# Substitutions in a nanobody against a bacterial helix-turn-helix protein

The target, a bacterial helix-turn-helix domain-containing protein: MATPRFLTLTDVAEVLNVSLSQVKALVRSGDLLGVKLGGRGVWRVEDSELEAYIQRMYAQTRESIRQGATDLD

The starting binder, a 126-residue nanobody (VHH): QVQLVESGGGLVQAGGSLRLSCAASGRTDIVQLMGWFRQAQGKEREFVATILLKIGSPYYTNSVKGRFTISRDDATNTVYLQMNSLKPEDTAIYYCAAIRVVPIPGTPGLGLYFYWGQGTQVTVSS

Folding the sequences together gives this model.
């Protein structure tokens, strides 16, 4: 039995090791789906959506490698 | 920067089990995910399972859900893949991956940088 977990945008930033501003940009653009919970509309990201976003990043990374994109590291 | 050492591969009969291990060392502080990918002969490397290191949230490709379990040991920077109910189509070289999330300049999107192990062969006979 799985219970959805909802992460704050700050939690997402820590998990991905990116700035809160970057996370807000992802939500604003729709790249990362956020939901508003509660009467105040506080933003959250479901853990399953975070995993789905990572899968989309993986797909994009594979495409860049196939096209000979340079190593960022 | 990140070194990965896999172990646990081998030959097993269909329906059997194997447990893969991957120990990470070096700059493990820059890695957000670890996981397993596999490559069968003549095919592209494909995703099997990942785990978000900070929160322990696992994710699986559909064909292994319910049969494979990824887990980690925080104290040793080691991830495991418990593979049960193995099928011949699971035969592949299994690669451990450490995954760093990186910004893409000029876009709100993010990219991934991969560190790979050398791979361990898993062979499932009928």
């Amino acid at each position: 039995m799985a219970t959805p977990r909802f992460l704050t945008l700050t939690d997402v930033a820590e998990v991905l090791n990116v700035s809160l501003s970057q996370v807000k940009a992802l939500v604003r653009s729709g790249d990362l789906l956020g939901v508003k919970l509660g009467g105040r509309g506080v933003w959250r990201v479901e853990d399953s959506e975070l995993e789905a976003y990572i899968q989309r990043m993986y797909a994009q990374t594979r495409e860049s490698i196939r096209q000979g994109a340079t190593d960022l590291d | 920067q990140v070194q990965l050492v896999e172990s646990g591969g081998g030959l097993v009969q269909a329906g059997g089990s194997l447990r893969l291990s991957c120990a990470a060392s070096g700059r493990t502080d820059i890695v957000q995910l670890m996981g397993w990918f596999r490559q069968a002969q003549g095919k592209e490397r494909e995703f099997v399972a990942t785990i978000l290191l900070k929160i322990g949230s696992p994710y699986y490709t559909n064909s292994v859900k319910g049969r494979f379990t990824i887990s980690r040991d925080d104290a040793t920077n080691t991830v495991y893949l418990q593979m049960n109910s193995l099928k011949p189509e699971d035969t592949a070289i299994y690669y451990c991956a450490a995954i760093r999330v990186v910004p893409i300049p000029g876009t709100p999107g993010l990219g991934l940088y991969f560190y790979w192990g050398q791979g361990t062969q898993v062979t499932v006979s009928s």

The site is largely helical. Binder CDR1 and CDR2 cover target V15, L16, N17, E51 and I54, while CDR3 runs across target Q22, L26, Y53, M57 and T61. Framework residues meet target Q55, Y58 and R62. All structures and binding effects described here are computed, not measured.

Each variant is built on the incumbent, the best design so far, and compared with it. Substituted residues belong to the binder, and the residues they contact belong to the target. Numbering is sequential along each chain and follows no antibody scheme.

## 1. L52I + Y113G

L52 in CDR2 rests against target V15, L50 and I54, and Y113 in CDR3 grazes D73. Versus the incumbent, L52I + Y113G is predicted to bind about equally well, so it is not retained. I52 keeps V15 and I54 but loses L50, and G113 brushes L72. This hydrophobic patch seems to accept either isomer.

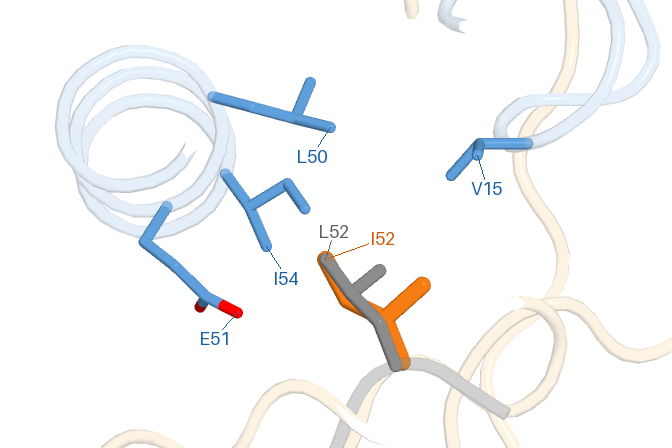
L52I with target V15, L50, E51 and I54; close-ups show the old side chain in gray, the new one in orange and target residues in blue. Here and below, any dashes link polar atoms that lie close in one sampled model; the text counts only contacts that most of the models share.

## 2. Y59L

Y59 in CDR2 lies against target E51 and Q55. Taken on its own, Y59L strongly favors predicted binding, and the variant becomes the incumbent. L59 contacts E51 and I54. Binder T50 gains a hydrogen bond and packing with target Y58, which binder F114 leaves, and binder R45 reaches I65. The compact leucine probably fits against this helix better than a bulky tyrosine ring.

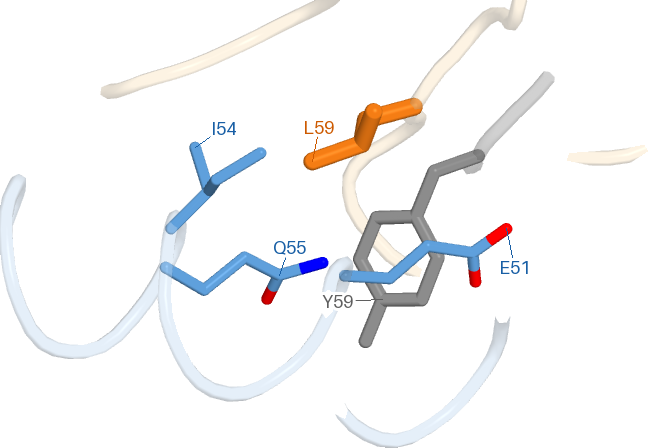
Y59L with target E51, I54 and Q55.

## 3. I104R

I104 in CDR3 has no lasting contact with the target. The computed verdict on I104R is neutral, and the incumbent stands. R104 also finds no partner, which probably explains the indifference, although binder R45 and F114 lose touch with target I65.

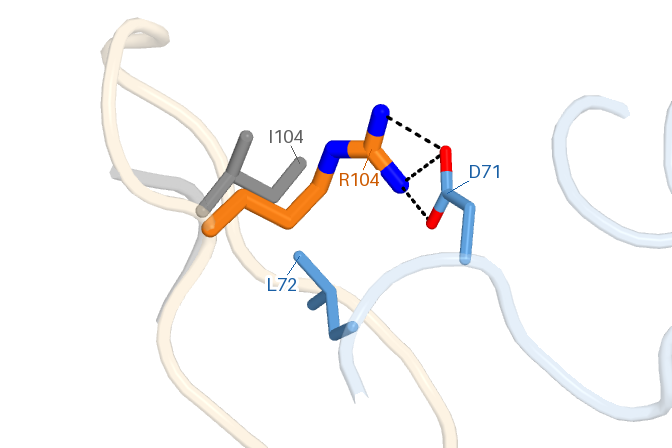
I104R with target D71 and L72.

## 4. L110G + Y113G + F114L

In CDR3, L110 nestles among target V18, Q22, L26 and Y53, with a backbone hydrogen bond to Y53. Y113 contacts D71 and L72 and hydrogen-bonds to the D71 backbone, while F114 meets I65. Once these substitutions are made, the binder is expected to grip far more loosely, and the variant is discarded.

The pose changes. G110 only skims M57, G113 disengages, and L114 brushes A69, T70 and D71. Removing leucine from a largely hydrophobic pocket is a plausible cause, though this variant does not isolate it.

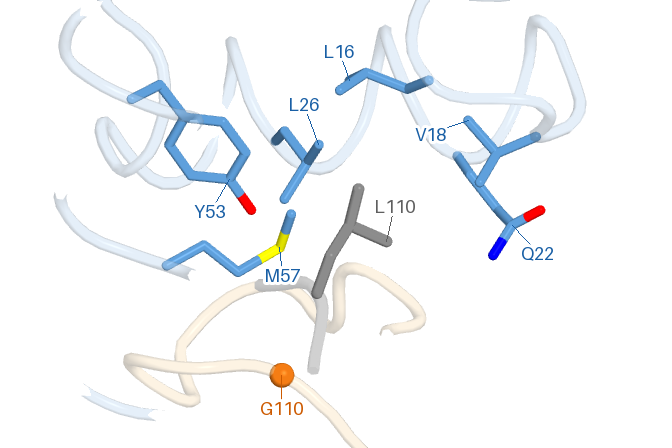
L110G with target L16, V18, Q22, L26, Y53 and M57.

## 5. Y113M

Y113 lies along target D71 and L72 and hydrogen-bonds to the D71 backbone. If Y113M is engineered in, the target is predicted to find an essentially unchanged partner, so tyrosine stays. M113 only grazes D71 and D73. The lost hydrogen bond may matter little because the target's C-terminal tail is likely to be mobile.

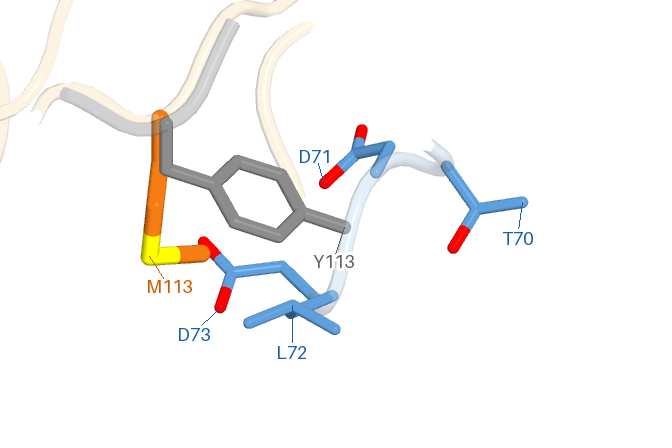
Y113M with target T70, D71, L72 and D73.

## 6. T28I + S57K

Neither T28 in CDR1 nor S57 in CDR2 holds a consistent target contact in the incumbent. If we introduce T28I + S57K, we see tighter modelled binding, and both are carried forward.

K57 forms salt bridges with target D47 and E51, while I28 makes no lasting contact. Binder R45 and W116 lose target I65, and Y113 loses packing with D71. A long, positive side chain suits the acidic pair and is the likelier source of the gain, but the two substitutions are not separated.

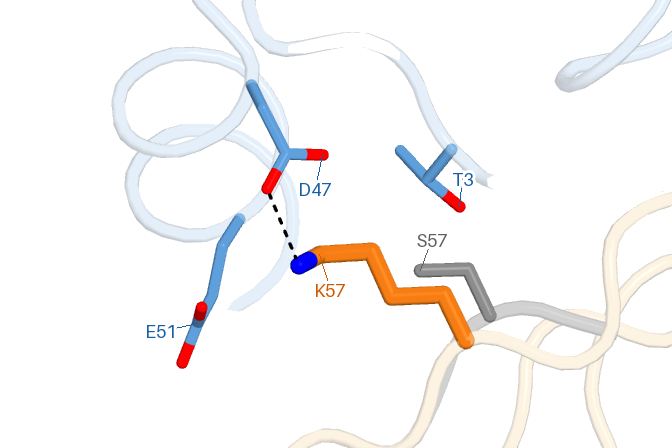
S57K with target T3, D47 and E51.

## 7. D29S + P103L + I104R

Binder D29 in CDR1 and I104 in CDR3 lack stable contacts, and P103 in CDR3 just reaches target Q22. Versus the incumbent, this variant is predicted to bind better and replaces it.

L103 settles against Q22, R104 brushes Q60, and binder S29 remains unengaged. The binder G109 backbone gains a hydrogen bond to target D31, while binder V101 loses L16. Replacing the rigid proline may let CDR3 seat more closely. I104R was neutral alone in variant 3, but credit within this trio is unresolved.

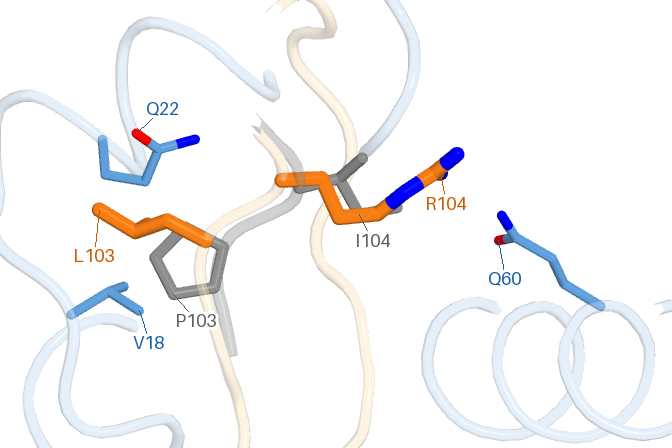
P103L and I104R with target V18, Q22 and Q60.

## 8. P108I + Y113G + F114K

In CDR3, P108 contacts target S29 and makes a backbone hydrogen bond to Q22. Y113 meets D71, and F114 meets T61. Taken together, these substitutions strongly disfavor predicted binding and are dropped. No reliable pose emerges, so new contacts cannot be read. Losing a proline and adding a glycine may loosen the loop, and lysine may be a poor replacement for the F114 ring.

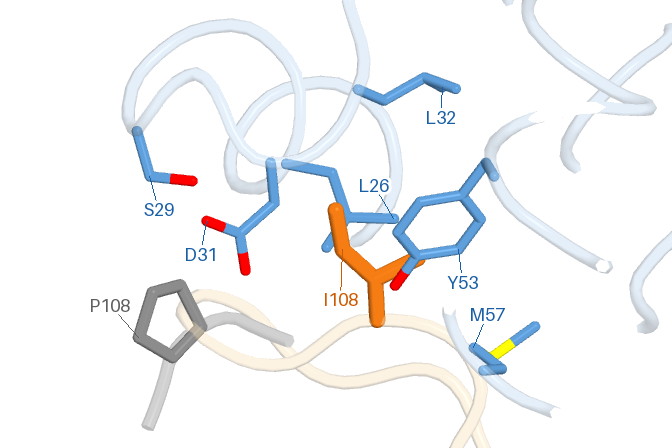
P108I, laid onto the earlier design's pose, with target L26, S29, D31, L32, Y53 and M57.

## 9. K57S + L59Y + Y113I

K57 forms salt bridges to target D47 and E51, L59 contacts E51 and I54, and Y113 meets D71. The computed verdict on this combination is strongly unfavorable, and the incumbent stands. S57 loses both salt bridges, Y59 still contacts E51 and I54, and I113 rests on L72. Both CDR2 reversions undo parts of earlier gains and probably account for the decline, in unknown shares.

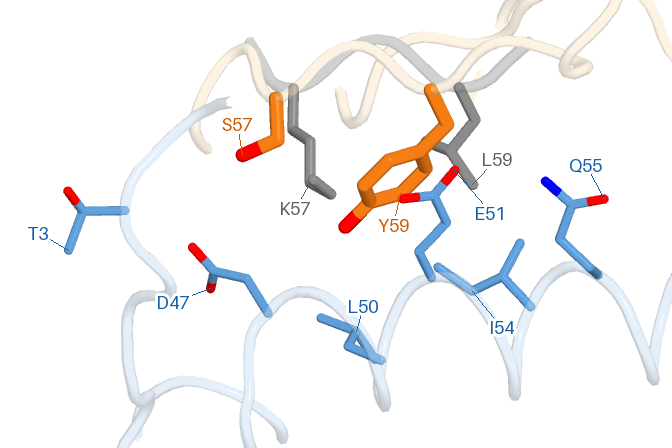
L59Y and K57S with target T3, D47, L50, E51, I54 and Q55.

## 10. G111W

G111 in CDR3 lightly touches target M57. Once G111W is made, the binder is expected to grip more loosely, so glycine is kept. W111 reaches S64 and L72, but these added contacts do not explain the loss. The loop may need glycine's small size or backbone freedom between L110 and L112.

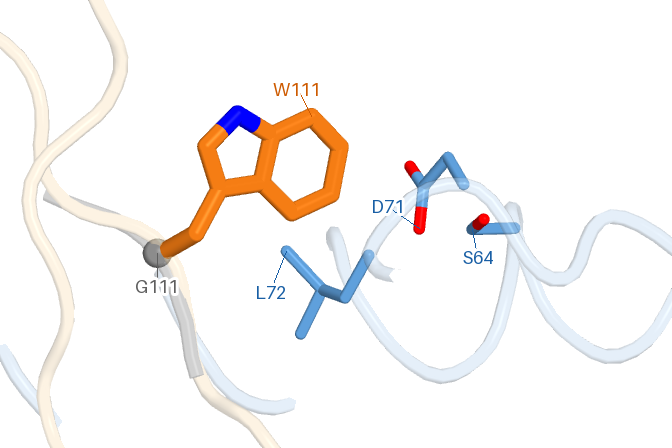
G111W with target S64, D71 and L72.

## 11. I28T + Q32R + Y113I

In CDR1, I28 has no regular partner and Q32 lies against target L16 and N17. Y113 in CDR3 meets D71. With these substitutions engineered in, the target is predicted to find a looser partner, and none is kept.

R32 retains both contacts and adds a hydrogen bond to N17, T28 stays unengaged, and I113 grazes L72. The contacts offer no clear cause. Arginine may be costly beside hydrophobic L16, or I28 may help indirectly.

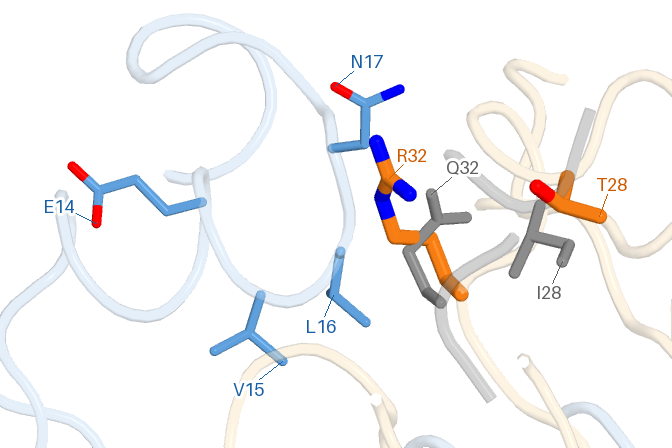
Q32R and I28T with target E14, V15, L16 and N17.

## 12. I55T + I99L + V102I

I55 in CDR2 covers target V15. In CDR3, I99 contacts Y58 and V102 has no consistent partner. If we introduce all three substitutions, we see much looser modelled binding, and the incumbent stays.

T55 scarcely reaches V15, L99 keeps Y58, and I102 meets L72. Binder K57 loses packing with D47, while binder V101, R104 and L110 gain contacts with target L16, Q60 and Y53, respectively. The smaller, polar threonine may cover V15 poorly, although the CDR3 changes could also contribute.

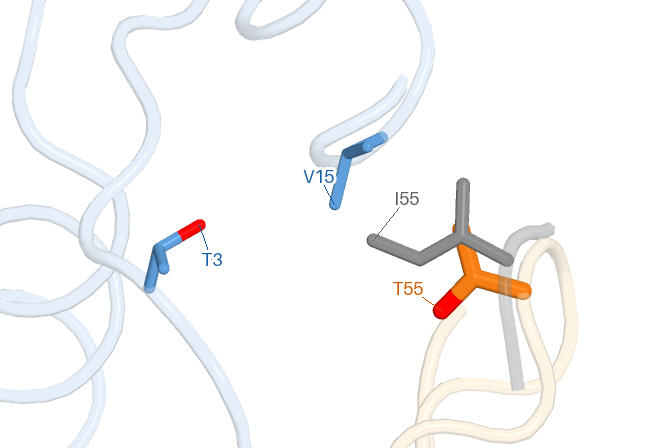
I55T with target T3 and V15.

## 13. T50P + L112I

T50 in CDR2 contacts and hydrogen-bonds to target Y58, and L112 in CDR3 lies across M57 and Y58. Versus the incumbent, T50P + L112I is predicted to bind worse and is set aside.

The pose shifts. P50 still touches Y58 but lacks the hydrogen bond, I112 moves to T61 and S64, and binder F37 loses Y58. CDR1 trades its Q32 packing for hydrogen bonds with target N17. A disrupted fit around Y58 is the likely cost, and either substitution could cause it.

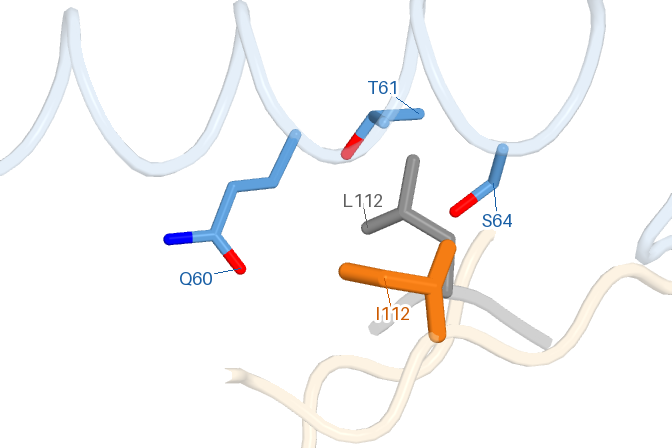
L112I, with the old binder laid onto the new pose, beside target Q60, T61 and S64.

## 14. Y113K

Y113 rests against target D71. Taken on its own, Y113K appears neutral for predicted binding and is not adopted. K113 only brushes D71, and binder F114 loses T61. No salt bridge forms despite the acidic tail, perhaps because that segment is too mobile to hold one.

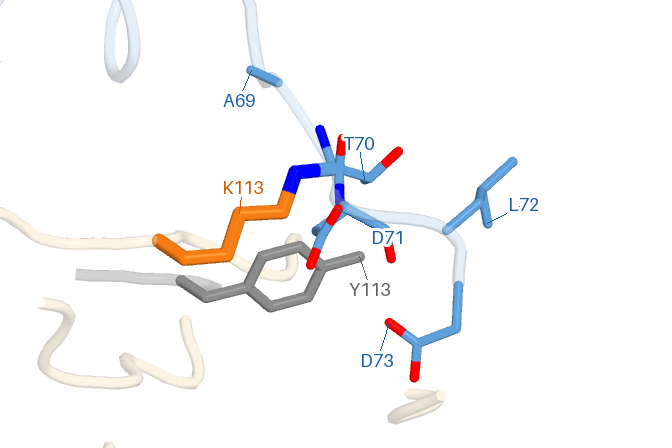
Y113K with target A69, T70, D71, L72 and D73.

## 15. L33F + I55L + L103V

L33 in CDR1 contacts target I54, I55 in CDR2 contacts V15, and L103 in CDR3 contacts Q22. The computed verdict on this set is unfavorable, and the incumbent stands. Each new residue keeps its partner, and binder K54 gains a salt bridge to target E14, but binder L52 loses target I54. The larger F33 may crowd that patch, though no single cause is established.

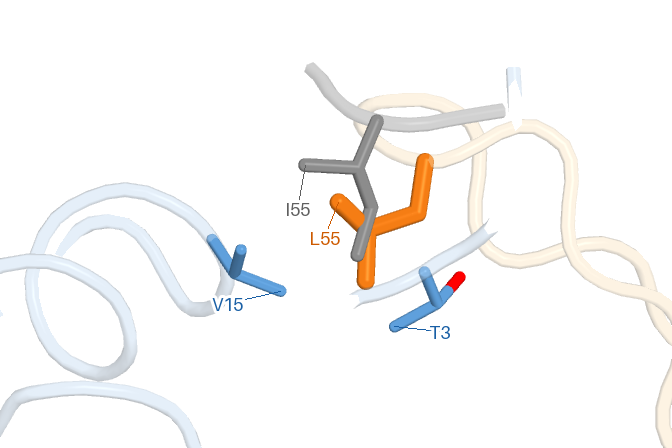
I55L with target T3 and V15.

## 16. Y113I

Y113 again starts against target D71. Once Y113I is made, the binder is expected to grip about as tightly as the incumbent, which is retained. I113 skims D71 and D73. This suggests that the losses in variants 9 and 11 arise mainly from their other substitutions.

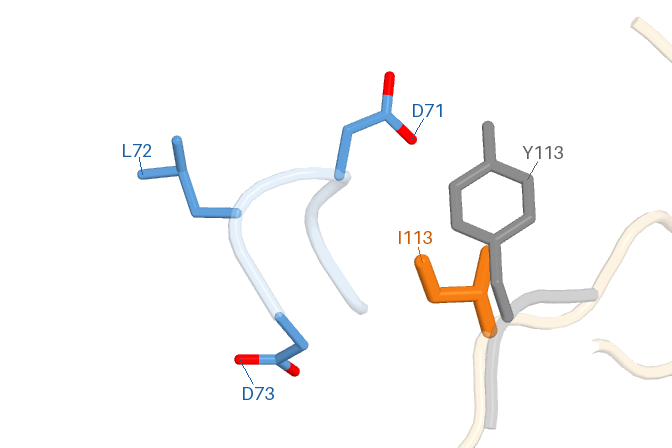
Y113I with target D71, L72 and D73.

## 17. L33P + Y113H

L33 in CDR1 sits against target I54, and Y113 against D71. If this pair is engineered in, the target is predicted to find a far looser partner, and the variant is rejected. No dependable pose is obtained. Because position 113 tolerates several replacements, L33P is the likelier cause: proline removes a backbone hydrogen-bond donor and may distort the end of CDR1.

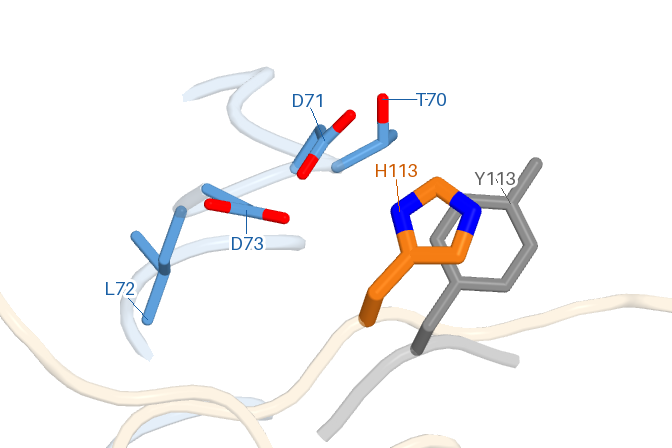
Y113H with target T70, D71, L72 and D73.

## Final design and target preferences

The best design is variant 7, which carries T28I + D29S + S57K + Y59L + P103L + I104R. It has a confidently modelled interface and is predicted to bind far better than the start.

Its sequence: QVQLVESGGGLVQAGGSLRLSCAASGRISIVQLMGWFRQAQGKEREFVATILLKIGKPLYTNSVKGRFTISRDDATNTVYLQMNSLKPEDTAIYYCAAIRVVLRPGTPGLGLYFYWGQGTQVTVSS

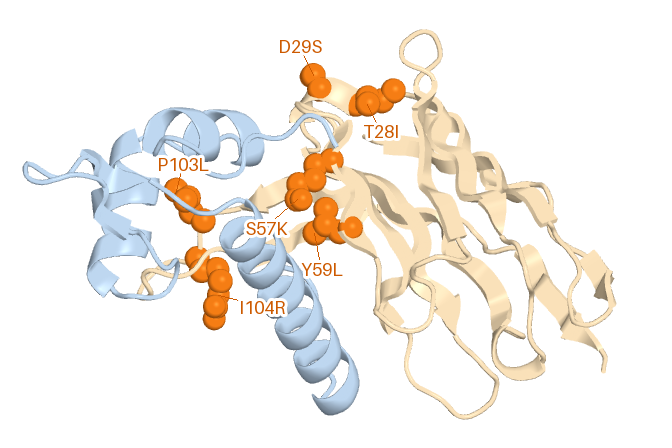
The final complex, with the target in pale blue, the binder in pale orange and side chains that differ from the start as orange spheres.

The predictions favor aliphatic side chains at binder positions 33, 52, 55 and 59 over target V15 and I54, with leucine at 59 the clearest single gain. They also favor lysine at 57, facing target D47 and E51. Target Y58 is enclosed by binder F37, F47, I99 and L112, with a hydrogen bond from T50. In CDR3, the preferred arrangement has L103 against target Q22, P108 beside target S29, L110 among target V18, Q22 and L26, and glycine at 111. Backbone hydrogen bonds tie this loop to target Q22, D31 and Y53.

The predictions disfavor tyrosine at 59 and tryptophan at 111. With less certainty, since they occur only in combinations, they argue against proline at 33 or 50, threonine at 55, and replacing P108, L110, L112 or F114. Positions 104 and 113 are tolerant, and extra contacts with the target's tail bring no evident predicted benefit.